The target is ribosome-binding factor A from the Parcubacteria group: MSHNAERLASFLGREVTEFLLRHAVMPEGAFFSVSRVLLDNALDKAQVFILIFPDKLAHESFTEIKHSEREVRKYIASRLKRHKIPHIKFVLDTTQTKQVRLEKLLENIENN

The starting antibody Fv, with each chain numbered sequentially and its residues prefixed H: or L: (target residues have no prefix): VH: QITLKESGPTLVKPTQTLTLTCTVSGFSLTDYNIHWIRQPPGKALEWLGVISGYGYTRYNAAFMSRLTITKDNSKNQVVLTMNNMDPVDTATYYCARRGSGGTGLDYWGQGTLVTVSS VL: DIQMTQSPSSLSASVGDRVTITCKASQDISYSLAWYQQKPGKAPKLLIYDASNRATGVPDRFSGSGYGTDFTFTISSLQPEDIATYFCQQLRRYPLTFGQGTKLEIK

Predicted starting complex, target first:
Amino acid sequence: MSHNAERLASFLGREVTEFLLRHAVMPEGAFFSVSRVLLDNALDKAQVFILIFPDKLAHESFTEIKHSEREVRKYIASRLKRHKIPHIKFVLDTTQTKQVRLEKLLENIENN
Amino acid sequence: QITLKESGPTLVKPTQTLTLTCTVSGFSLTDYNIHWIRQPPGKALEWLGVISGYGYTRYNAAFMSRLTITKDNSKNQVVLTMNNMDPVDTATYYCARRGSGGTGLDYWGQGTLVTVSS
Amino acid sequence: DIQMTQSPSSLSASVGDRVTITCKASQDISYSLAWYQQKPGKAPKLLIYDASNRATGVPDRFSGSGYGTDFTFTISSLQPEDIATYFCQQLRRYPLTFGQGTKLEIK
Repeated sequence: MSHNAERLASFLGREVTEFLLRHAVMPEGAFFSVSRVLLDNALDKAQVFILIFPDKLAHESFTEIKHSEREVRKYIASRLKRHKIPHIKFVLDTTQTKQVRLEKLLENIENN
Repeated sequence: QITLKESGPTLVKPTQTLTLTCTVSGFSLTDYNIHWIRQPPGKALEWLGVISGYGYTRYNAAFMSRLTITKDNSKNQVVLTMNNMDPVDTATYYCARRGSGGTGLDYWGQGTLVTVSS
Repeated sequence: DIQMTQSPSSLSASVGDRVTITCKASQDISYSLAWYQQKPGKAPKLLIYDASNRATGVPDRFSGSGYGTDFTFTISSLQPEDIATYFCQQLRRYPLTFGQGTKLEIK
């Protein structure tokens, strides 16, 4: 991944987190974090991986997050000065290790 | 033209259930989150809850046990139900829309004063 | 819950004056703050979102600044039609919370 792609991915991770914290309507007791962002070679599409805790609330919470993809892109457009704004696709992250999930949970509690 | 309008009873007796309807025009309820806010006379605004474009809800914990927000997208209506009303619940009740891209509450209804008394 | 402390609670100023209102959050809210104008008997009107962005159609004499916990709202040259109560609101975390308001009067 190029340095430009890495910088854009980091930016998207932070801004998506900010948007979801203030806009997402998640069940009481649900927490999330952005675990990674994958950009295509053209920087036109971004997959944003979302960890959600606890697991029993993950499907319901992800459904709400998934439905915000267009609004997230509008938010990113207001924050990013580029000719092209990547299309955002959310992906539920089920592959992270227990340690990574715990670290992201602690960050999410601080931000929530 | 974007509008929201609250309708329902203006006088409610203690212990009764309040039902208010927010009717919207000029936008689709599937695209925007709708919030309910109240303002007791001469006091600060108080957030009650939100319903998302896809029907998920979040409530202020202070009211959670007696508050329900529902909607009917085809009728352009969002409904607030609040059980067990008390004189301290006397307030002007507003519905408001969260702006595109997650900005502030960009459009509000005119509000409806609900008085709770014997 | 995030408490919003607004000051002053009221103020009186002359047409043409610079007016400043402050809002302090009990926790970090980043830039997720809005300012509203409310005239008697009316609903609030959004003036500023994301701490510093003017909403559509809002005159440029209205401005906002701040990040984190300390925020400022300014009217650069007070006009007669600016008589209202002004509220801040944090939008970082549910429950959304409002400042208690600042009543602005003309001398």

All structures and outcomes here are computed predictions, untested by experiment.

## Mutant 1

What does H:N33V do?

Computed binding goes down sharply. H:Asn33 hydrogen-bonds to the backbone of His23, whereas the valine mutant cannot be placed reliably on the target. This spot may suit a small polar side chain better than a branched, nonpolar one.

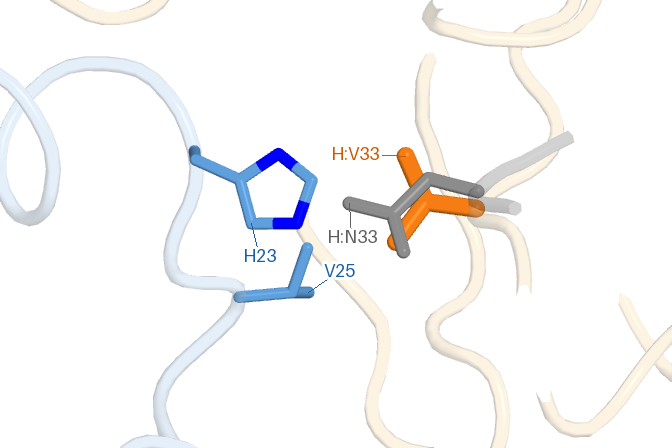
H:N33V near His23 and Val25, with the old side chain gray, the new one orange and target residues blue. Here and below, any dashes link polar atoms that lie close in one sampled model; a bond that most other predictions lack is treated as absent in the text.

## Mutant 2

How does H:G101A/L:Y31L fare?

It comes out far behind in the prediction. In the parent sequence, the H:Gly101 backbone hydrogen-bonds to Glu71, while L:Tyr31 bonds to Glu15 and Tyr75 and rests against Tyr75 and Arg79. The mutant yields no dependable pose, and neither replacement can be singled out.

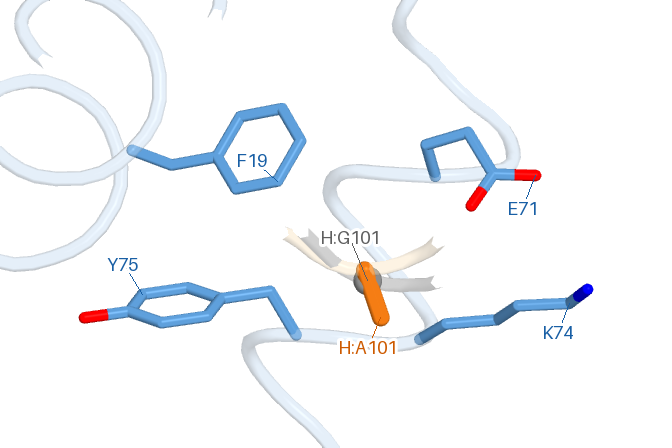
H:G101A beside Phe19, Glu71, Lys74 and Tyr75.

## Mutant 3

What follows from L:Y94R?

Computed binding holds about level, so the parent sequence stays. Arginine keeps the tyrosine's hydrogen bond to the His23 backbone and adds one to that of Ala24. The extra contact brings no evident benefit.

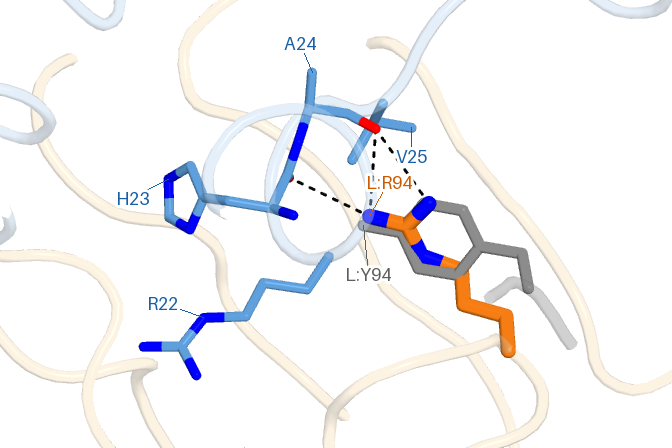
L:Y94R beside Arg22, His23, Ala24 and Val25.

## Mutant 4

Where does H:N33F/H:R98L rank?

It is far inferior by the score, with no trustworthy pose. Leucine removes a positive charge near Arg22, but these nonpolar side chains cannot reproduce the hydrogen bonds from H:Arg98 and H:Asn33 to the backbones of Arg22 and His23. Either replacement could be responsible.

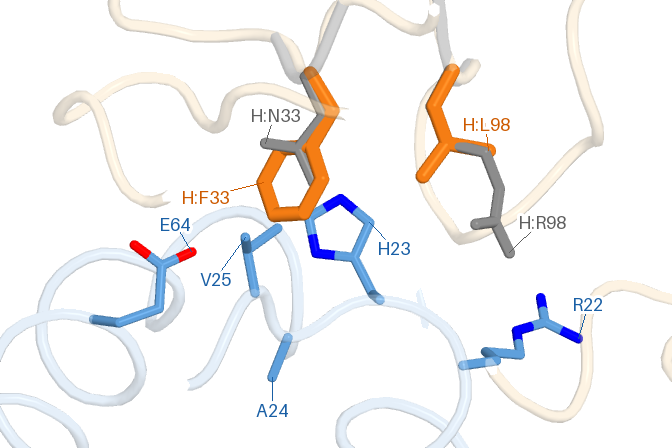
H:N33F/H:R98L laid onto the parent's pose, near Arg22, His23 and Glu64.

## Mutant 5

What happens with L:L91Y?

Computed binding goes up greatly, and this becomes the parent sequence. L:Leu91 only grazes Arg22, whereas tyrosine packs against it, plausibly because an aromatic ring suits arginine's flat, charged end. The H:Gly101 backbone also bonds to Arg22, and L:Arg93 gains a salt bridge to Glu18 and contact with Leu21. The hydrogen bonds from H:Asn33 to His23 and H:Ser100 to Lys74 are lost.

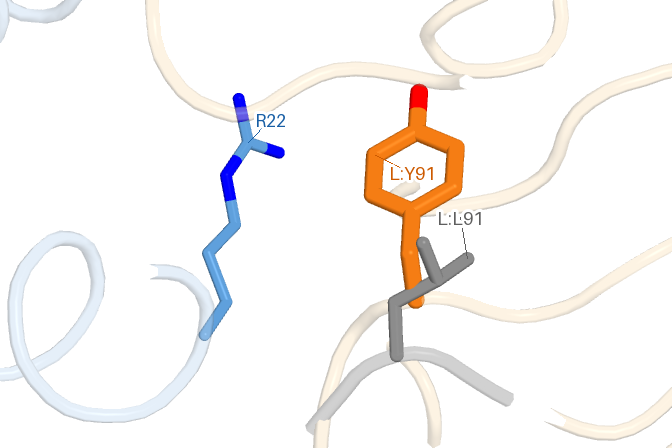
L:L91Y beside Arg22.

## Mutant 6

How does H:Y54F/H:T57V/L:Y94F compare?

It roughly ties in the prediction and is not kept. H:Phe54 retains contact with His67 and adds Thr63, while H:Val57, like threonine, only brushes Val25. L:Phe94 loses the bond to the His23 backbone. The removed hydroxyls seem dispensable, though opposing effects could cancel.

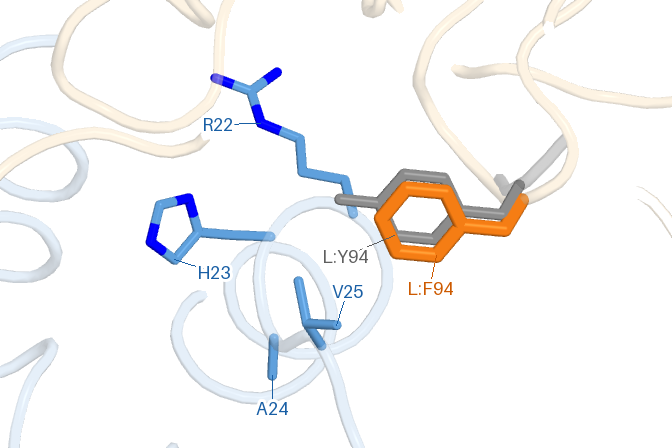
L:Y94F near Arg22, His23, Ala24 and Val25.

## Mutant 7

What is the effect of L:Y31R/L:Y91M?

The pair comes out ahead in the prediction and is carried forward. Like tyrosine, L:Arg31 bonds to Tyr75 and lies against Arg79. It also forms a salt bridge with Glu15, which may offset the like charge of Arg79. L:Met91 scarcely reaches Arg22, and L:Arg93 loses its new contacts, but H:Asn33 regains His23 and H:Arg58 picks up contacts with Met26 and Glu28. This mutant alone cannot apportion the credit.

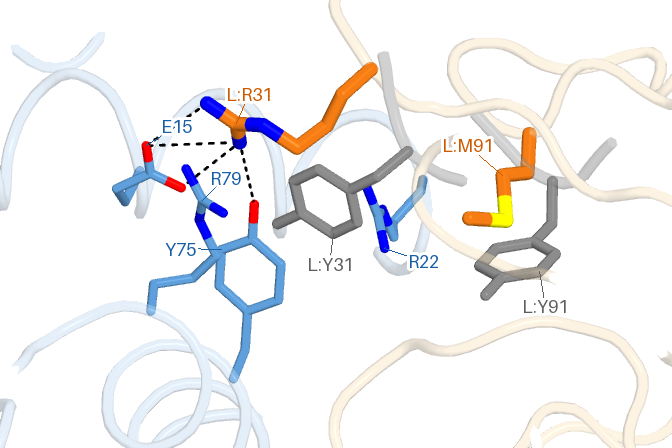
L:Y31R/L:Y91M with Glu15, Arg22, Tyr75 and Arg79.

## Mutant 8

What does H:S100F change?

Computed binding goes down steeply. Serine hydrogen-bonds to Glu71 and Lys74; phenylalanine instead leans on Lys74 and Tyr75. H:Gly101 also loses its bond to Glu71, which now sits near the negative H:Asp31. In this setting, the packing apparently fails to repay the lost polar contacts.

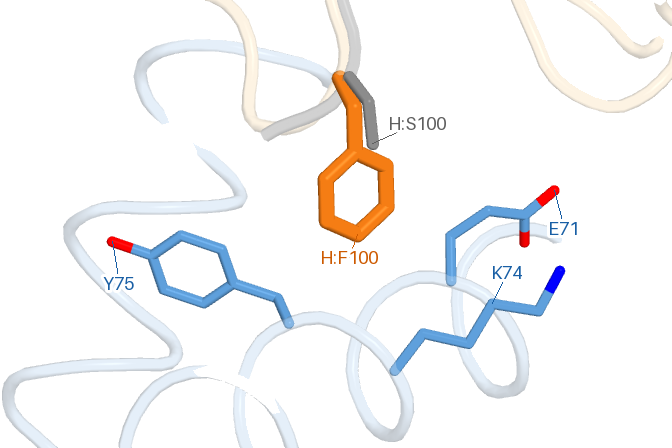
H:S100F near Glu71, Lys74 and Tyr75, with the parent laid onto the new pose.

## Mutant 9

How does the reversion L:R31Y fare?

It is inferior by the score. Tyrosine packs against Tyr75 and Arg79 but offers Glu15 a hydrogen bond in place of a salt bridge, and H:Arg58 loses its Met26 bond and Glu28 packing. A positive charge seems useful here, at least alongside L:Met91.

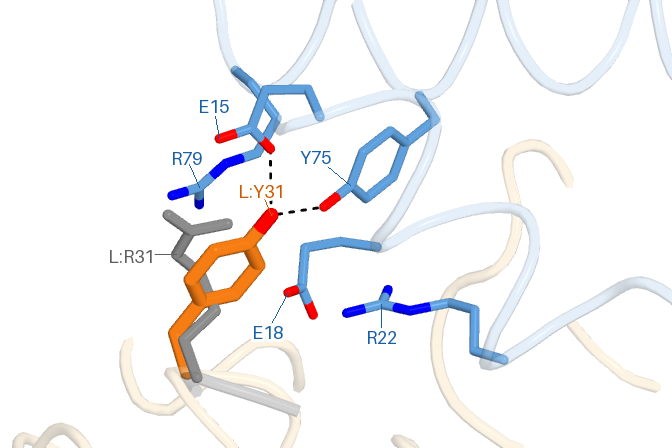
L:R31Y among Glu15, Tyr75 and Arg79.

## Mutant 10

What about the combination H:S100F/L:R31Y?

The prediction puts it far behind. H:Phe100 again trades serine's hydrogen bonds for packing against Lys74 and Tyr75, and H:Gly101 loses Glu71. L:Tyr31 gives up arginine's contacts and merely skims Glu18 and Arg22, while H:Gly102 and L:Ser32 lose their bonds to Arg22.

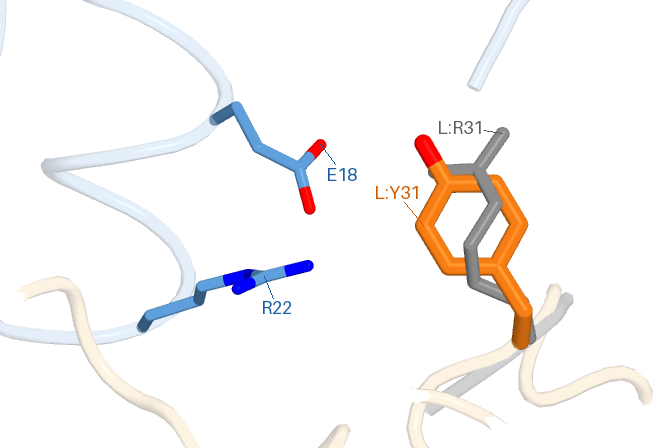
L:R31Y near Glu18 and Arg22, with the parent laid onto the new pose.

## Mutant 11

Where does H:T57V/L:S32N land?

By the score, it is far inferior. H:Val57 remains marginal to Val25. L:Asn32 keeps serine's hydrogen bond to Arg22 and adds packing, but the H:Gly102 backbone loses its bond to that arginine. Since H:T57V is tolerated within mutant 6, crowding by asparagine is the likelier cause, though it is not isolated.

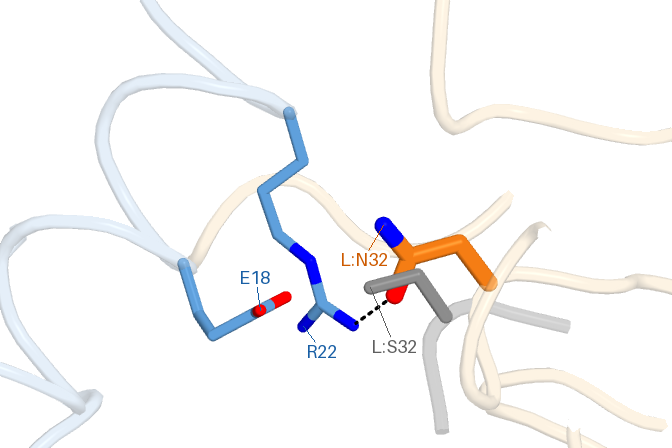
L:S32N beside Glu18 and Arg22.

## Mutant 12

What results from H:N33W/H:Y54F/L:Y94F?

Computed binding goes down heavily, and no reliable pose emerges. In the parent sequence, H:Asn33 and L:Tyr94 bond to the backbone around His23, and H:Tyr54 rests on His67. Both phenylalanines are tolerated within mutant 6, so suspicion falls on the bulky tryptophan.

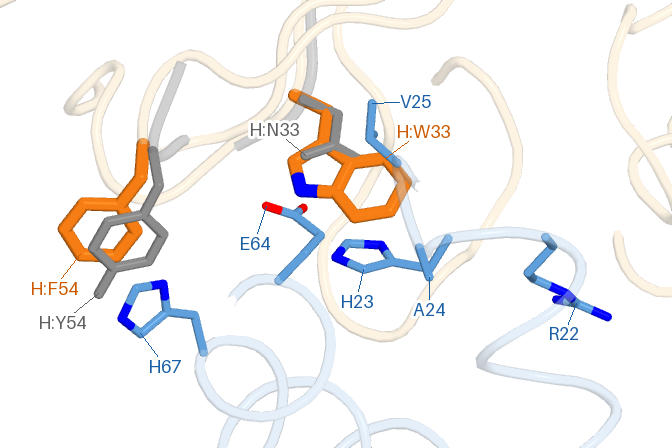
H:N33W/H:Y54F laid onto the parent's pose, near His23, Glu64 and His67.

## Mutant 13

How does L:M91Y compare?

It comes out behind in the prediction. Tyrosine restores the packing against Arg22 that methionine lacks, but H:Ser100 loses its bond to Glu71, and H:Arg58 its Met26 bond and Glu28 packing. Set beside mutant 5, this suggests that the ring's value depends on what it replaces and on its surroundings.

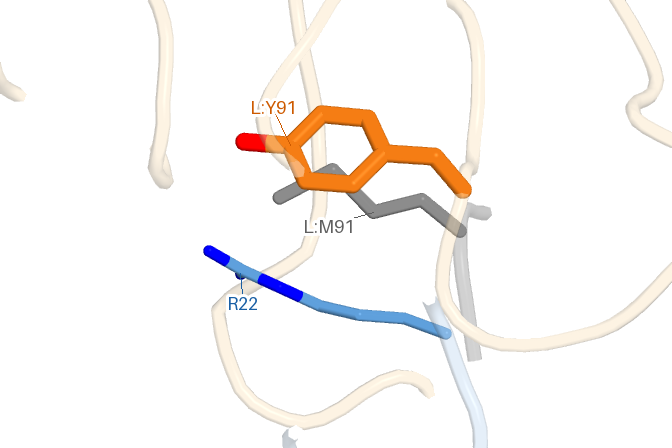
L:M91Y beside Arg22.

## Mutant 14

What does H:Y54S/H:S100F/L:M91Y do?

It is superior by the score and becomes the parent sequence. H:Ser54 keeps contact with His67 and adds a hydrogen bond to Glu64. H:Phe100 exchanges serine's bonds for packing along Arg70, Glu71 and Lys74, this time leaving H:Gly101 bonded to Glu71. L:Tyr91 lies against Arg22, and H:Arg98 and L:Tyr94 against His23, although H:Asn33 loses its bond there.

H:S100F and L:M91Y each lower computed binding alone, so the replacements appear interdependent. Perhaps the smaller H:Ser54 lets the phenylalanine settle differently, but no mutant tests that serine alone.

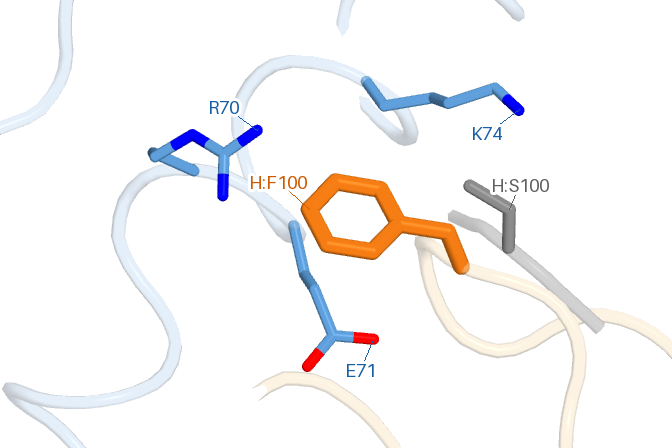
H:S100F with Arg70, Glu71 and Lys74.

## Mutant 15

What happens with H:G101K?

Computed binding goes down a long way, and the parent sequence stays. Glycine's backbone bond to Glu71 disappears, lysine makes only glancing contact with Tyr75 and Ser78, and H:Phe100 leaves Arg70. The loop probably needs glycine's small size or flexibility to sit against this helix.

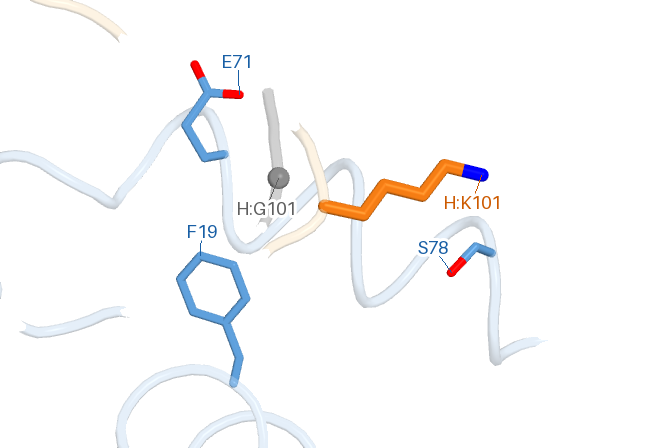
H:G101K near Phe19, Glu71 and Ser78.

## What the target wants

The best design is mutant 14, which carries H:Y54S/H:S100F/L:Y31R/L:L91Y relative to the start and comes out far ahead of it, with a confidently predicted interface: VH: QITLKESGPTLVKPTQTLTLTCTVSGFSLTDYNIHWIRQPPGKALEWLGVISGSGYTRYNAAFMSRLTITKDNSKNQVVLTMNNMDPVDTATYYCARRGFGGTGLDYWGQGTLVTVSS VL: DIQMTQSPSSLSASVGDRVTITCKASQDISRSLAWYQQKPGKAPKLLIYDASNRATGVPDRFSGSGYGTDFTFTISSLQPEDIATYFCQQYRRYPLTFGQGTKLEIK

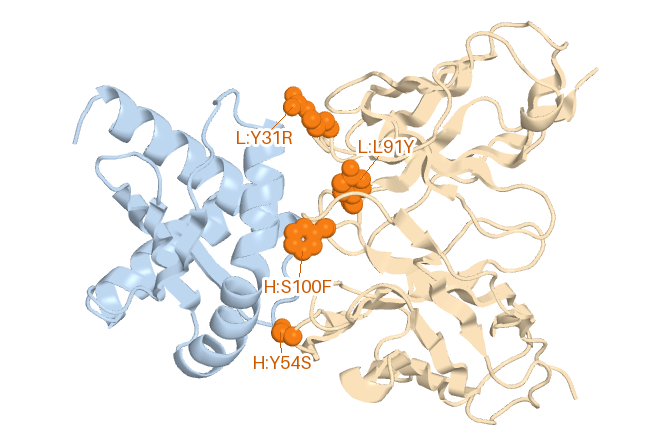
The final complex, with the target pale blue, the binder pale orange and side chains that differ from the start as orange spheres.

The predictions favor surrounding Arg22 with an acid at L:Asp50, a small hydroxyl at L:Ser32, the H:Gly102 backbone and a ring at L:Tyr91, where methionine can also serve. Nearby, L:Arg92 and L:Arg93 pair with Glu18, while H:Arg98 and L:Tyr94 hold the backbone of Arg22 and His23.

Along the helix bearing Glu64 and Glu71, they favor small hydrogen-bond donors at H:Ser52 and H:Ser54, aromatic packing from H:Tyr56, and an unobstructed H:Gly101 backbone. L:Arg31 is preferred to tyrosine where directly compared, despite lying against Arg79. H:Phe100 is favored only in the company of H:Ser54 and L:Tyr91.

The predictions argue against nonpolar or bulky replacements for H:Asn33, added bulk at H:Gly101 and, less certainly, enlarging L:Ser32.